# Sixteen mutants of a nanobody against thiosulfate sulfurtransferase

The target is thiosulfate sulfurtransferase from Actinomycetota.

Target sequence: MVERPCASSGVRDRNRTRAQLMTDIDLTELTERRDELVVLDVRALWEFDGSYGNDCCRRQGHIPGAIHFDVQELLTMGEVEVRERLGLPEGTEVVAYCHSGSRSQMATQALRALGFNARNYRGSWHEYAASDLPLEI

Starting nanobody, numbered sequentially along the chain: EVQLVESGGGLVQPGGSLRLSCAASGGTSDYTIRGWFRQAPGKEREFVAAINESLGITAYADSVKGRFTISADNSKNTAYLQMNSLKPEDTAVYYCAKSVFFSRTDWGQGTLVTVSS

Here is the predicted structure of the unmutated complex.
Amino acid sequence: MVERPCASSGVRDRNRTRAQLMTDIDLTELTERRDELVVLDVRALWEFDGSYGNDCCRRQGHIPGAIHFDVQELLTMGEVEVRERLGLPEGTEVVAYCHSGSRSQMATQALRALGFNARNYRGSWHEYAASDLPLEI
Amino acid sequence: EVQLVESGGGLVQPGGSLRLSCAASGGTSDYTIRGWFRQAPGKEREFVAAINESLGITAYADSVKGRFTISADNSKNTAYLQMNSLKPEDTAVYYCAKSVFFSRTDWGQGTLVTVSS
Repeated sequence: MVERPCASSGVRDRNRTRAQLMTDIDLTELTERRDELVVLDVRALWEFDGSYGNDCCRRQGHIPGAIHFDVQELLTMGEVEVRERLGLPEGTEVVAYCHSGSRSQMATQALRALGFNARNYRGSWHEYAASDLPLEI
Repeated sequence: EVQLVESGGGLVQPGGSLRLSCAASGGTSDYTIRGWFRQAPGKEREFVAAINESLGITAYADSVKGRFTISADNSKNTAYLQMNSLKPEDTAVYYCAKSVFFSRTDWGQGTLVTVSS
């Protein structure tokens, strides 16, 4: 078996662009505002349910209460189907995350095109899993 | 309807490189996403890479980040996937896709990439 290198996390980077600062959300804000936010996990199902997970992460699962919506589906599904699956009003503040913040960056832009107030948790599962915060499976 | 034709697949040794192309026939519009997906034997299709040229954004699966580069050339209506440092686990049929956000997605027929020593 060939080892997969762990992708660099989206852990806070002081050199982020102005656009990233406007759409990124960090772990502190996410945890402080968790009850106000809709959190969307855009990873594969086996990452979300922890059955296979991300090899480099200490813990497997997802952020509690996160809605699963694989980026593959989100980027290729029609608008009506996305809205029906999400069931959320336009303008809803939605935080997307994945493993390392890369997939969720694209998901964030797709959600903003639909009219959601979408933000990217760039630290994503790599950062969250390294903490002692609760998780679900 | 948009027609997509992949090319550039083949057999390559581990550590090698291939460049996949996805030529589209048909119109383009703003907010077009060009993407690559792959399906290995016995596995589900998985996301590889996507680009939205209008927004200047790319995204990659963790397993390919740093090794693969997606690009597009609007003058040729073609998207590319440069695959470097190929590994046996990259063996799959690679599909390109073209989507306008939340419209119909058009898919290519796929091109086989085999990485084997």

Every structure and binding outcome here is a computational prediction, not a measurement.

## 1. I33M and F102N

Changing binder I to M at position 33 and F to N at position 102 produces much looser predicted binding than the parent, meaning the best design so far.

In the parent, I33 in CDR1 rests against target L75. F102 in CDR3 lies against target E79, V82, A110 and L114, with a backbone hydrogen bond to E79. The mutant cannot be placed reliably. Polar asparagine may suit that largely hydrophobic patch poorly, though either replacement could be responsible. The parent stays.

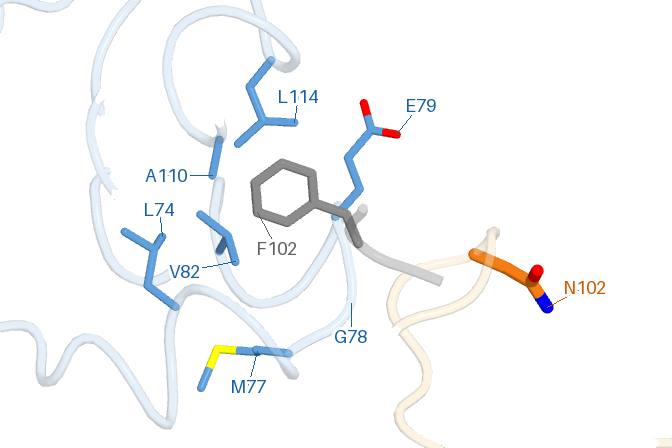
F102N overlaid on the parent's pose near target E79, V82, A110 and L114, with the old side chain gray, the new one orange and target residues blue. Only one of the repeated predictions is pictured each time, with dashes for its possible hydrogen bonds; the description keeps to bonds found in a majority of the models.

## 2. I57M

With I to M at position 57, the binder is predicted to grip the target about the same.

This CDR2 isoleucine touches Q105, M106 and Q109 on a target helix. Methionine keeps both glutamine contacts and loses M106, suggesting that this particular contact is dispensable. The replacement is not kept.

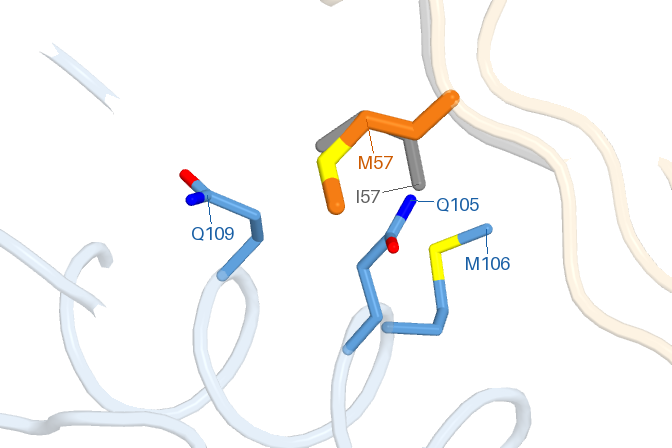
I57M beside target Q105, M106 and Q109.

## 3. N52I, A59P and F101I

Together, N to I at position 52, A to P at position 59 and F to I at position 101 are expected to weaken binding greatly.

Binder N52 and A59, both in CDR2, meet target M106, while F101 in CDR3 covers target A110 and A113. No dependable pose emerges. Proline could disturb the backbone beside M106, but the three effects cannot be separated. The parent stays.

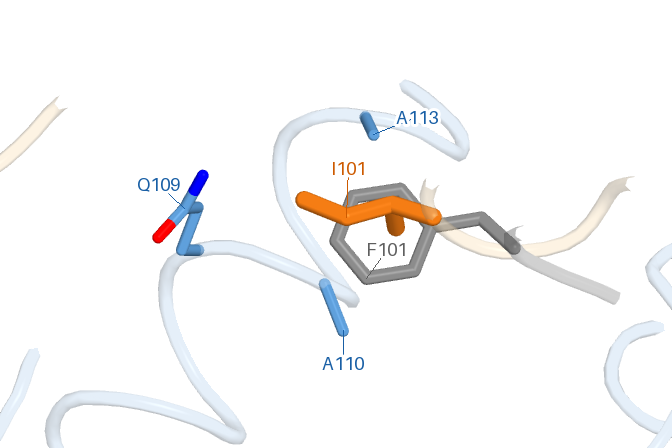
F101I beside target Q109, A110 and A113.

## 4. A50Y and S103Q

Replacing A with Y at position 50 and S with Q at position 103 strongly destabilizes the modelled complex.

Binder A50 in CDR2 only grazes target M106, and S103 in CDR3 has no consistent partner. The mutant's placement is uncertain. A tyrosine ring may need more room than alanine's site offers, although glutamine could also contribute. Neither is kept.

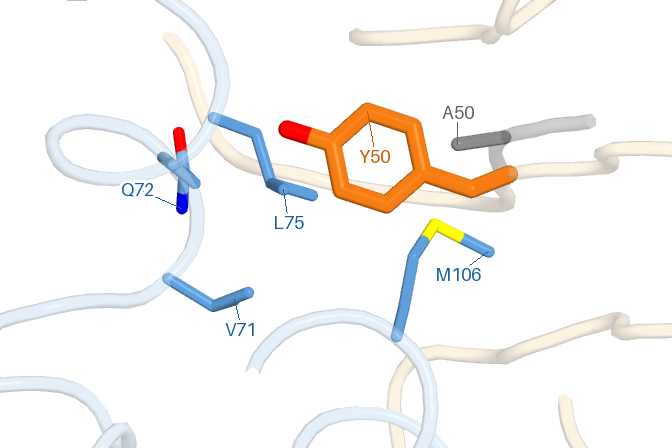
A50Y among target V71, Q72, L75 and M106.

## 5. I57V and S99D

Prediction places the mutant with I to V at position 57 and S to D at position 99 below the parent.

Valine shortens the side chain facing target Q105, M106 and Q109. Aspartate puts a charge where binder S99, in CDR3, brushes target L75, a plausibly awkward neighbour for it. Without a reliable pose, the cause stays open. The parent stays.

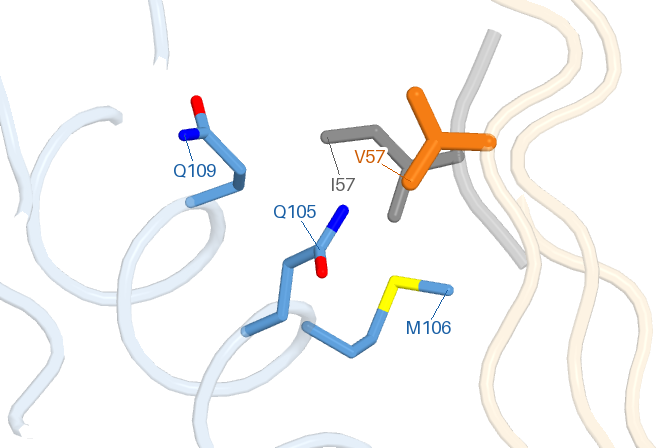
I57V overlaid on the parent's pose near target Q105, M106 and Q109.

## 6. I57L and A59K

The combination of I to L at position 57 and A to K at position 59 produces much looser predicted binding.

Both original residues touch target M106, and the mutant finds no convincing arrangement. Leucine is a conservative change, so I suspect the long, charged lysine, which may crowd M106 or repel target R103. Both are dropped.

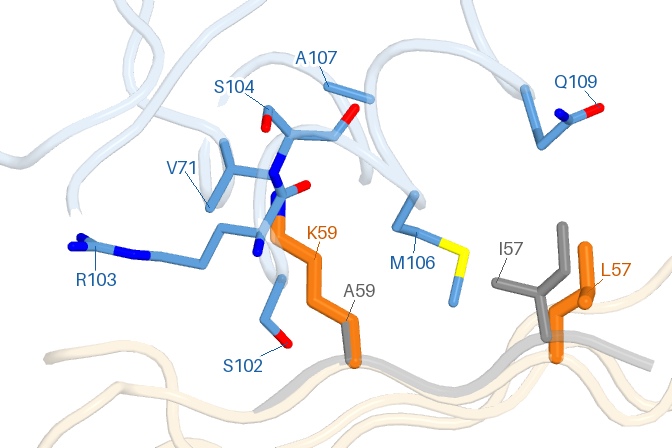
I57L and A59K overlaid on the parent's pose near target R103, M106 and Q109.

## 7. F101S

With F to S at position 101, the binder is predicted to grip the target better.

Serine gives up the ring's contacts with target A110 and A113 and gains no lasting ones, so the contacts do not explain the improvement. Perhaps phenylalanine fits awkwardly here. This mutant becomes the parent.

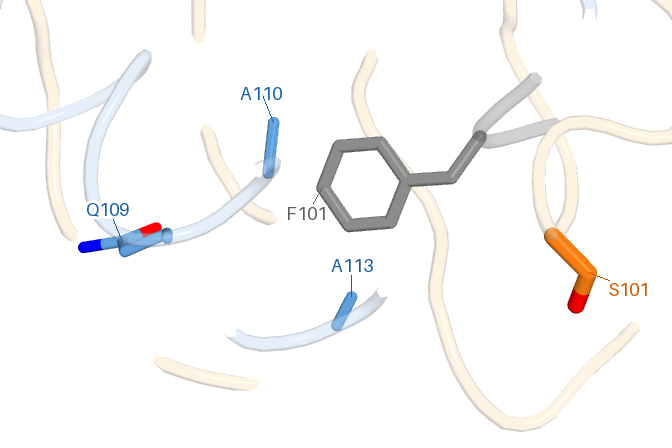
F101S beside target Q109, A110 and A113.

## 8. F102G and T105A

Changing F to G at position 102 and T to A at position 105 is expected to weaken binding sharply.

Glycine removes the ring lying against target E79, A110 and L114. Alanine removes the hydroxyl from binder T105, a CDR3 residue that touches target T76 and hydrogen-bonds to its backbone. The resulting pose is unreliable, and this pair alone cannot show which loss matters. The parent stays.

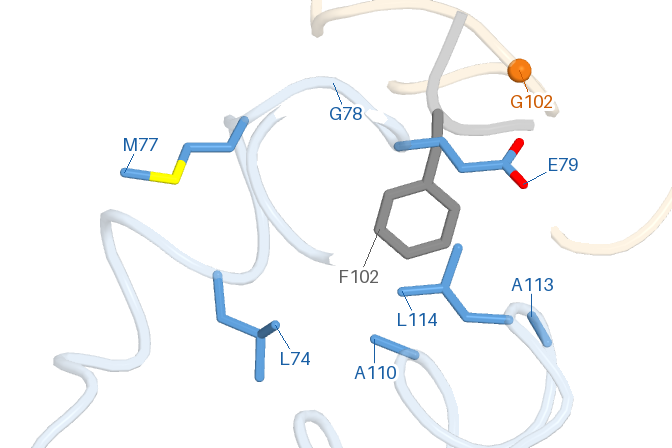
F102G overlaid on the parent's pose near target E79, A110 and L114.

## 9. S99R

Replacing S with R at position 99 leaves the modelled complex about as stable as before.

Serine hydrogen-bonds to the backbone of target L75, whereas arginine reaches the backbones of L74, L75 and M77. Elsewhere, binder I33 gains target A110 and binder F47 gains L75, but binder N52 loses M106 and binder F102 loses A110. These changes may cancel, so extra hydrogen bonds need not mean progress. Serine stays.

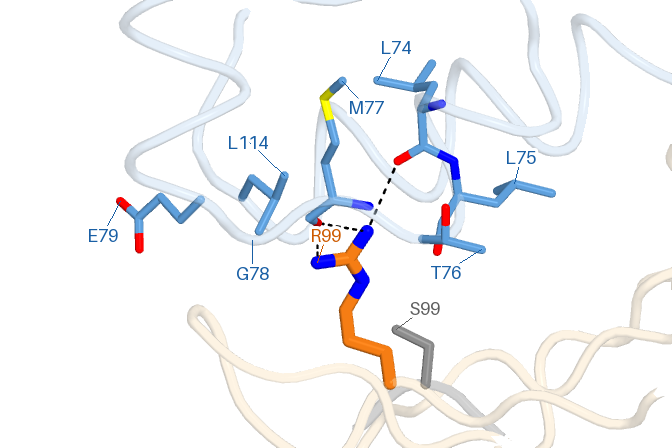
S99R beside target L74, L75 and M77.

## 10. Y31R and F102G

With Y to R at position 31 and F to G at position 102, the mutant's predicted binding falls far below the parent's.

Binder Y31 in CDR1 leans on target A113, close to the patch under F102. Both aromatic rings disappear from this nonpolar surface, and no reliable pose remains. Neither replacement is kept.

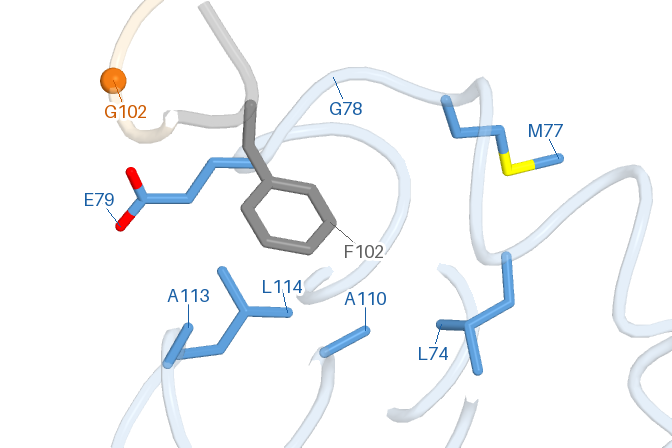
F102G overlaid on the parent's pose near target A110, A113 and L114.

## 11. F102G

On its own, F to G at position 102 produces much looser predicted binding.

Again the binder cannot be placed with confidence. This replacement is sufficient to account for mutants 8 and 10, which therefore say little about their other changes. Glycine probably costs both hydrophobic burial against target A110 and L114 and some loop rigidity. The parent stays.

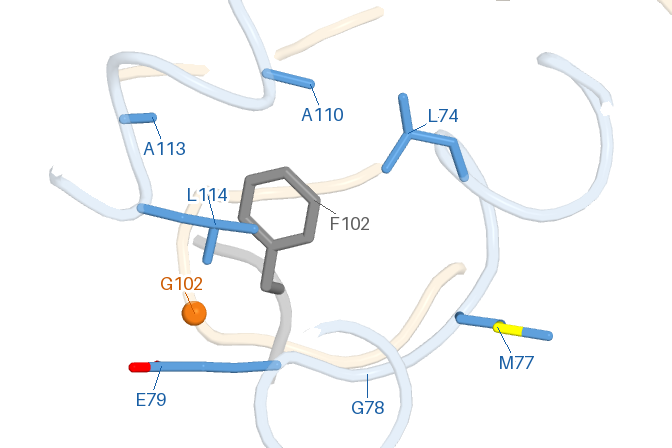
F102G overlaid on the parent's pose near target E79, A110 and L114.

## 12. Y31L, N52D and F102K

With Y to L at position 31, N to D at position 52 and F to K at position 102, the binder is predicted to grip far worse.

The original residues meet target A113, M106 and the L114 patch, respectively. Two charges now face largely nonpolar surfaces, and the pose is uncertain. Lysine might pair with target E79, but nothing suggests that this compensates for the ring. All three are dropped.

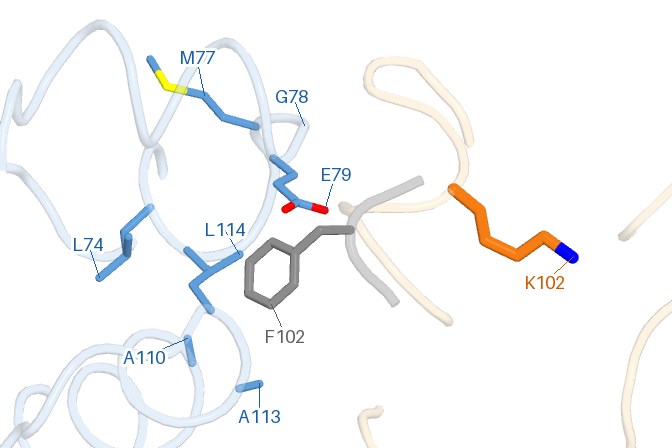
F102K overlaid on the parent's pose near target E79, A110 and L114.

## 13. T58V and T105S

Together, T to V at position 58 and T to S at position 105 are expected to strengthen binding.

Binder T58 in CDR2 has a backbone hydrogen bond to target Q105, while valine only skims target S102 and M106. Binder S105 makes a backbone-to-backbone bond with target T76 but lacks threonine's packing there. Binder I33 gains target A110, and binder F47 gains L75. A small shift in seating may explain the gain, with neither replacement isolated. This mutant becomes the parent.

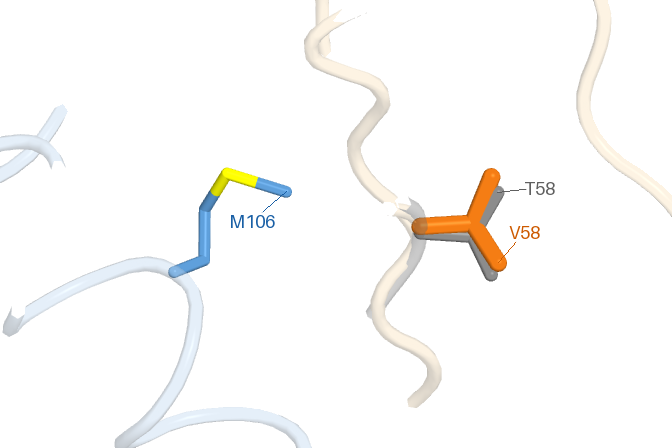
T58V beside target M106.

## 14. L55K, A59P and S101T

Replacing L with K at position 55, A with P at position 59 and S with T at position 101 greatly destabilizes the modelled complex.

In the parent, binder L55 in CDR2 contacts target Q109, A59 contacts M106, and S101 lightly touches L114. The mutant has no trustworthy pose. Sharing proline with mutant 3 makes position 59 a suspect, though both also put a β-branched residue at 101. The parent stays.

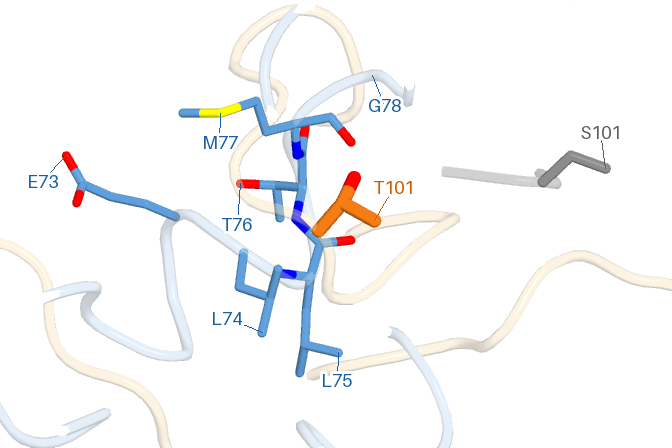
S101T overlaid on the parent's pose near target L74, L75 and M77.

## 15. I57T, S101L and S105A

Prediction places the mutant with I to T at position 57, S to L at position 101 and S to A at position 105 far above the parent.

Binder T57 turns a packing contact with target Q109 into a hydrogen bond. L101 nestles against target L75, A110 and L114 and makes the backbone bond to E79 that F102 now gives up. Leucine may fit a hollow that serine underfills and phenylalanine suits poorly. Binder A105 keeps the backbone bond to target T76 and adds packing.

Elsewhere, binder Y31 regains target A113 and framework R45 hydrogen-bonds to target Q72, while the I33 and F47 contacts gained in mutant 13 disappear. The three replacements share the credit, and this mutant becomes the parent.

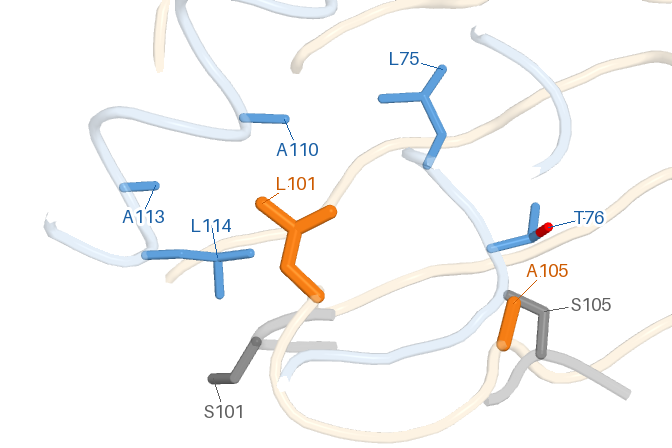
S101L and S105A among target L75, T76, A110 and L114.

## 16. I33E, L55Q and F102G

Changing I to E at position 33, L to Q at position 55 and F to G at position 102 produces much looser predicted binding.

Glutamate brings charge near target L75, M106 and A110, which I33 only grazes. Glutamine replaces the leucine against target Q109, and glycine strips the ring from L114. No reliable pose results. Given mutant 11, glycine is the likeliest cause. The parent stays.

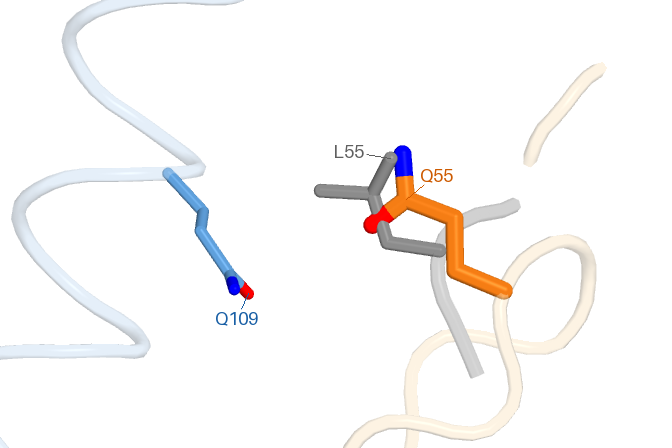
L55Q overlaid on the parent's pose near target Q109.

## What the target wants

Mutant 15 is the best design, with a confidently modelled interface and far better predicted binding than the start. It carries I57T, T58V, F101L and T105A.

Final sequence: EVQLVESGGGLVQPGGSLRLSCAASGGTSDYTIRGWFRQAPGKEREFVAAINESLGTVAYADSVKGRFTISADNSKNTAYLQMNSLKPEDTAVYYCAKSVLFSRADWGQGTLVTVSS

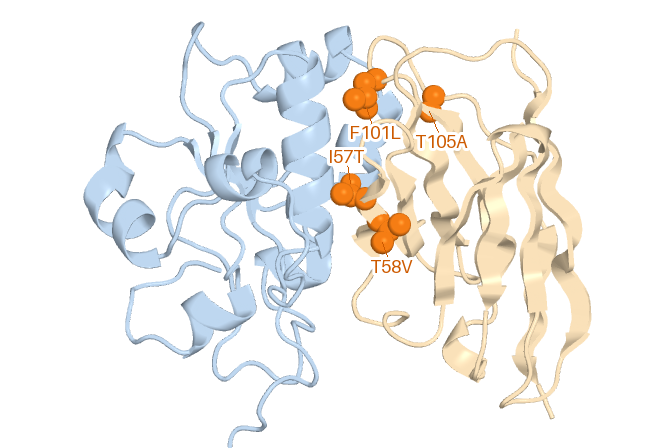
The final complex, with the target pale blue, the binder pale orange and side chains that differ from the start as orange spheres.

The predictions favor hydrophobic cover over the target's helical L75, A110, A113 and L114, supplied by binder L101, F102 and Y31. Keeping F102 has the most direct support. Beside target M106 they favor retaining small A50 and A59, with N52 and T57 offering hydrogen bonds to target Q109. In CDR3, S99 and A105 bond to the backbones of target L75 and T76, and R104 forms a salt bridge with target E81.

The framework also contributes, though no mutant tests it. Binder F37, F47 and W107 cover target V71, Q72 and T76, while R45 bonds to Q72 and Y60 to S102. Binder D62 pairs with target R103 despite nearby E47, and D62 and K65 bond to the target's H99–S100 loop.

The predictions argue against glycine at binder position 102 and prefer serine to phenylalanine at 101. More tentatively, since these appear only in combinations, they discourage polar residues at 102, bulk at 50, proline or lysine at 59, and new charges against the hydrophobic surface.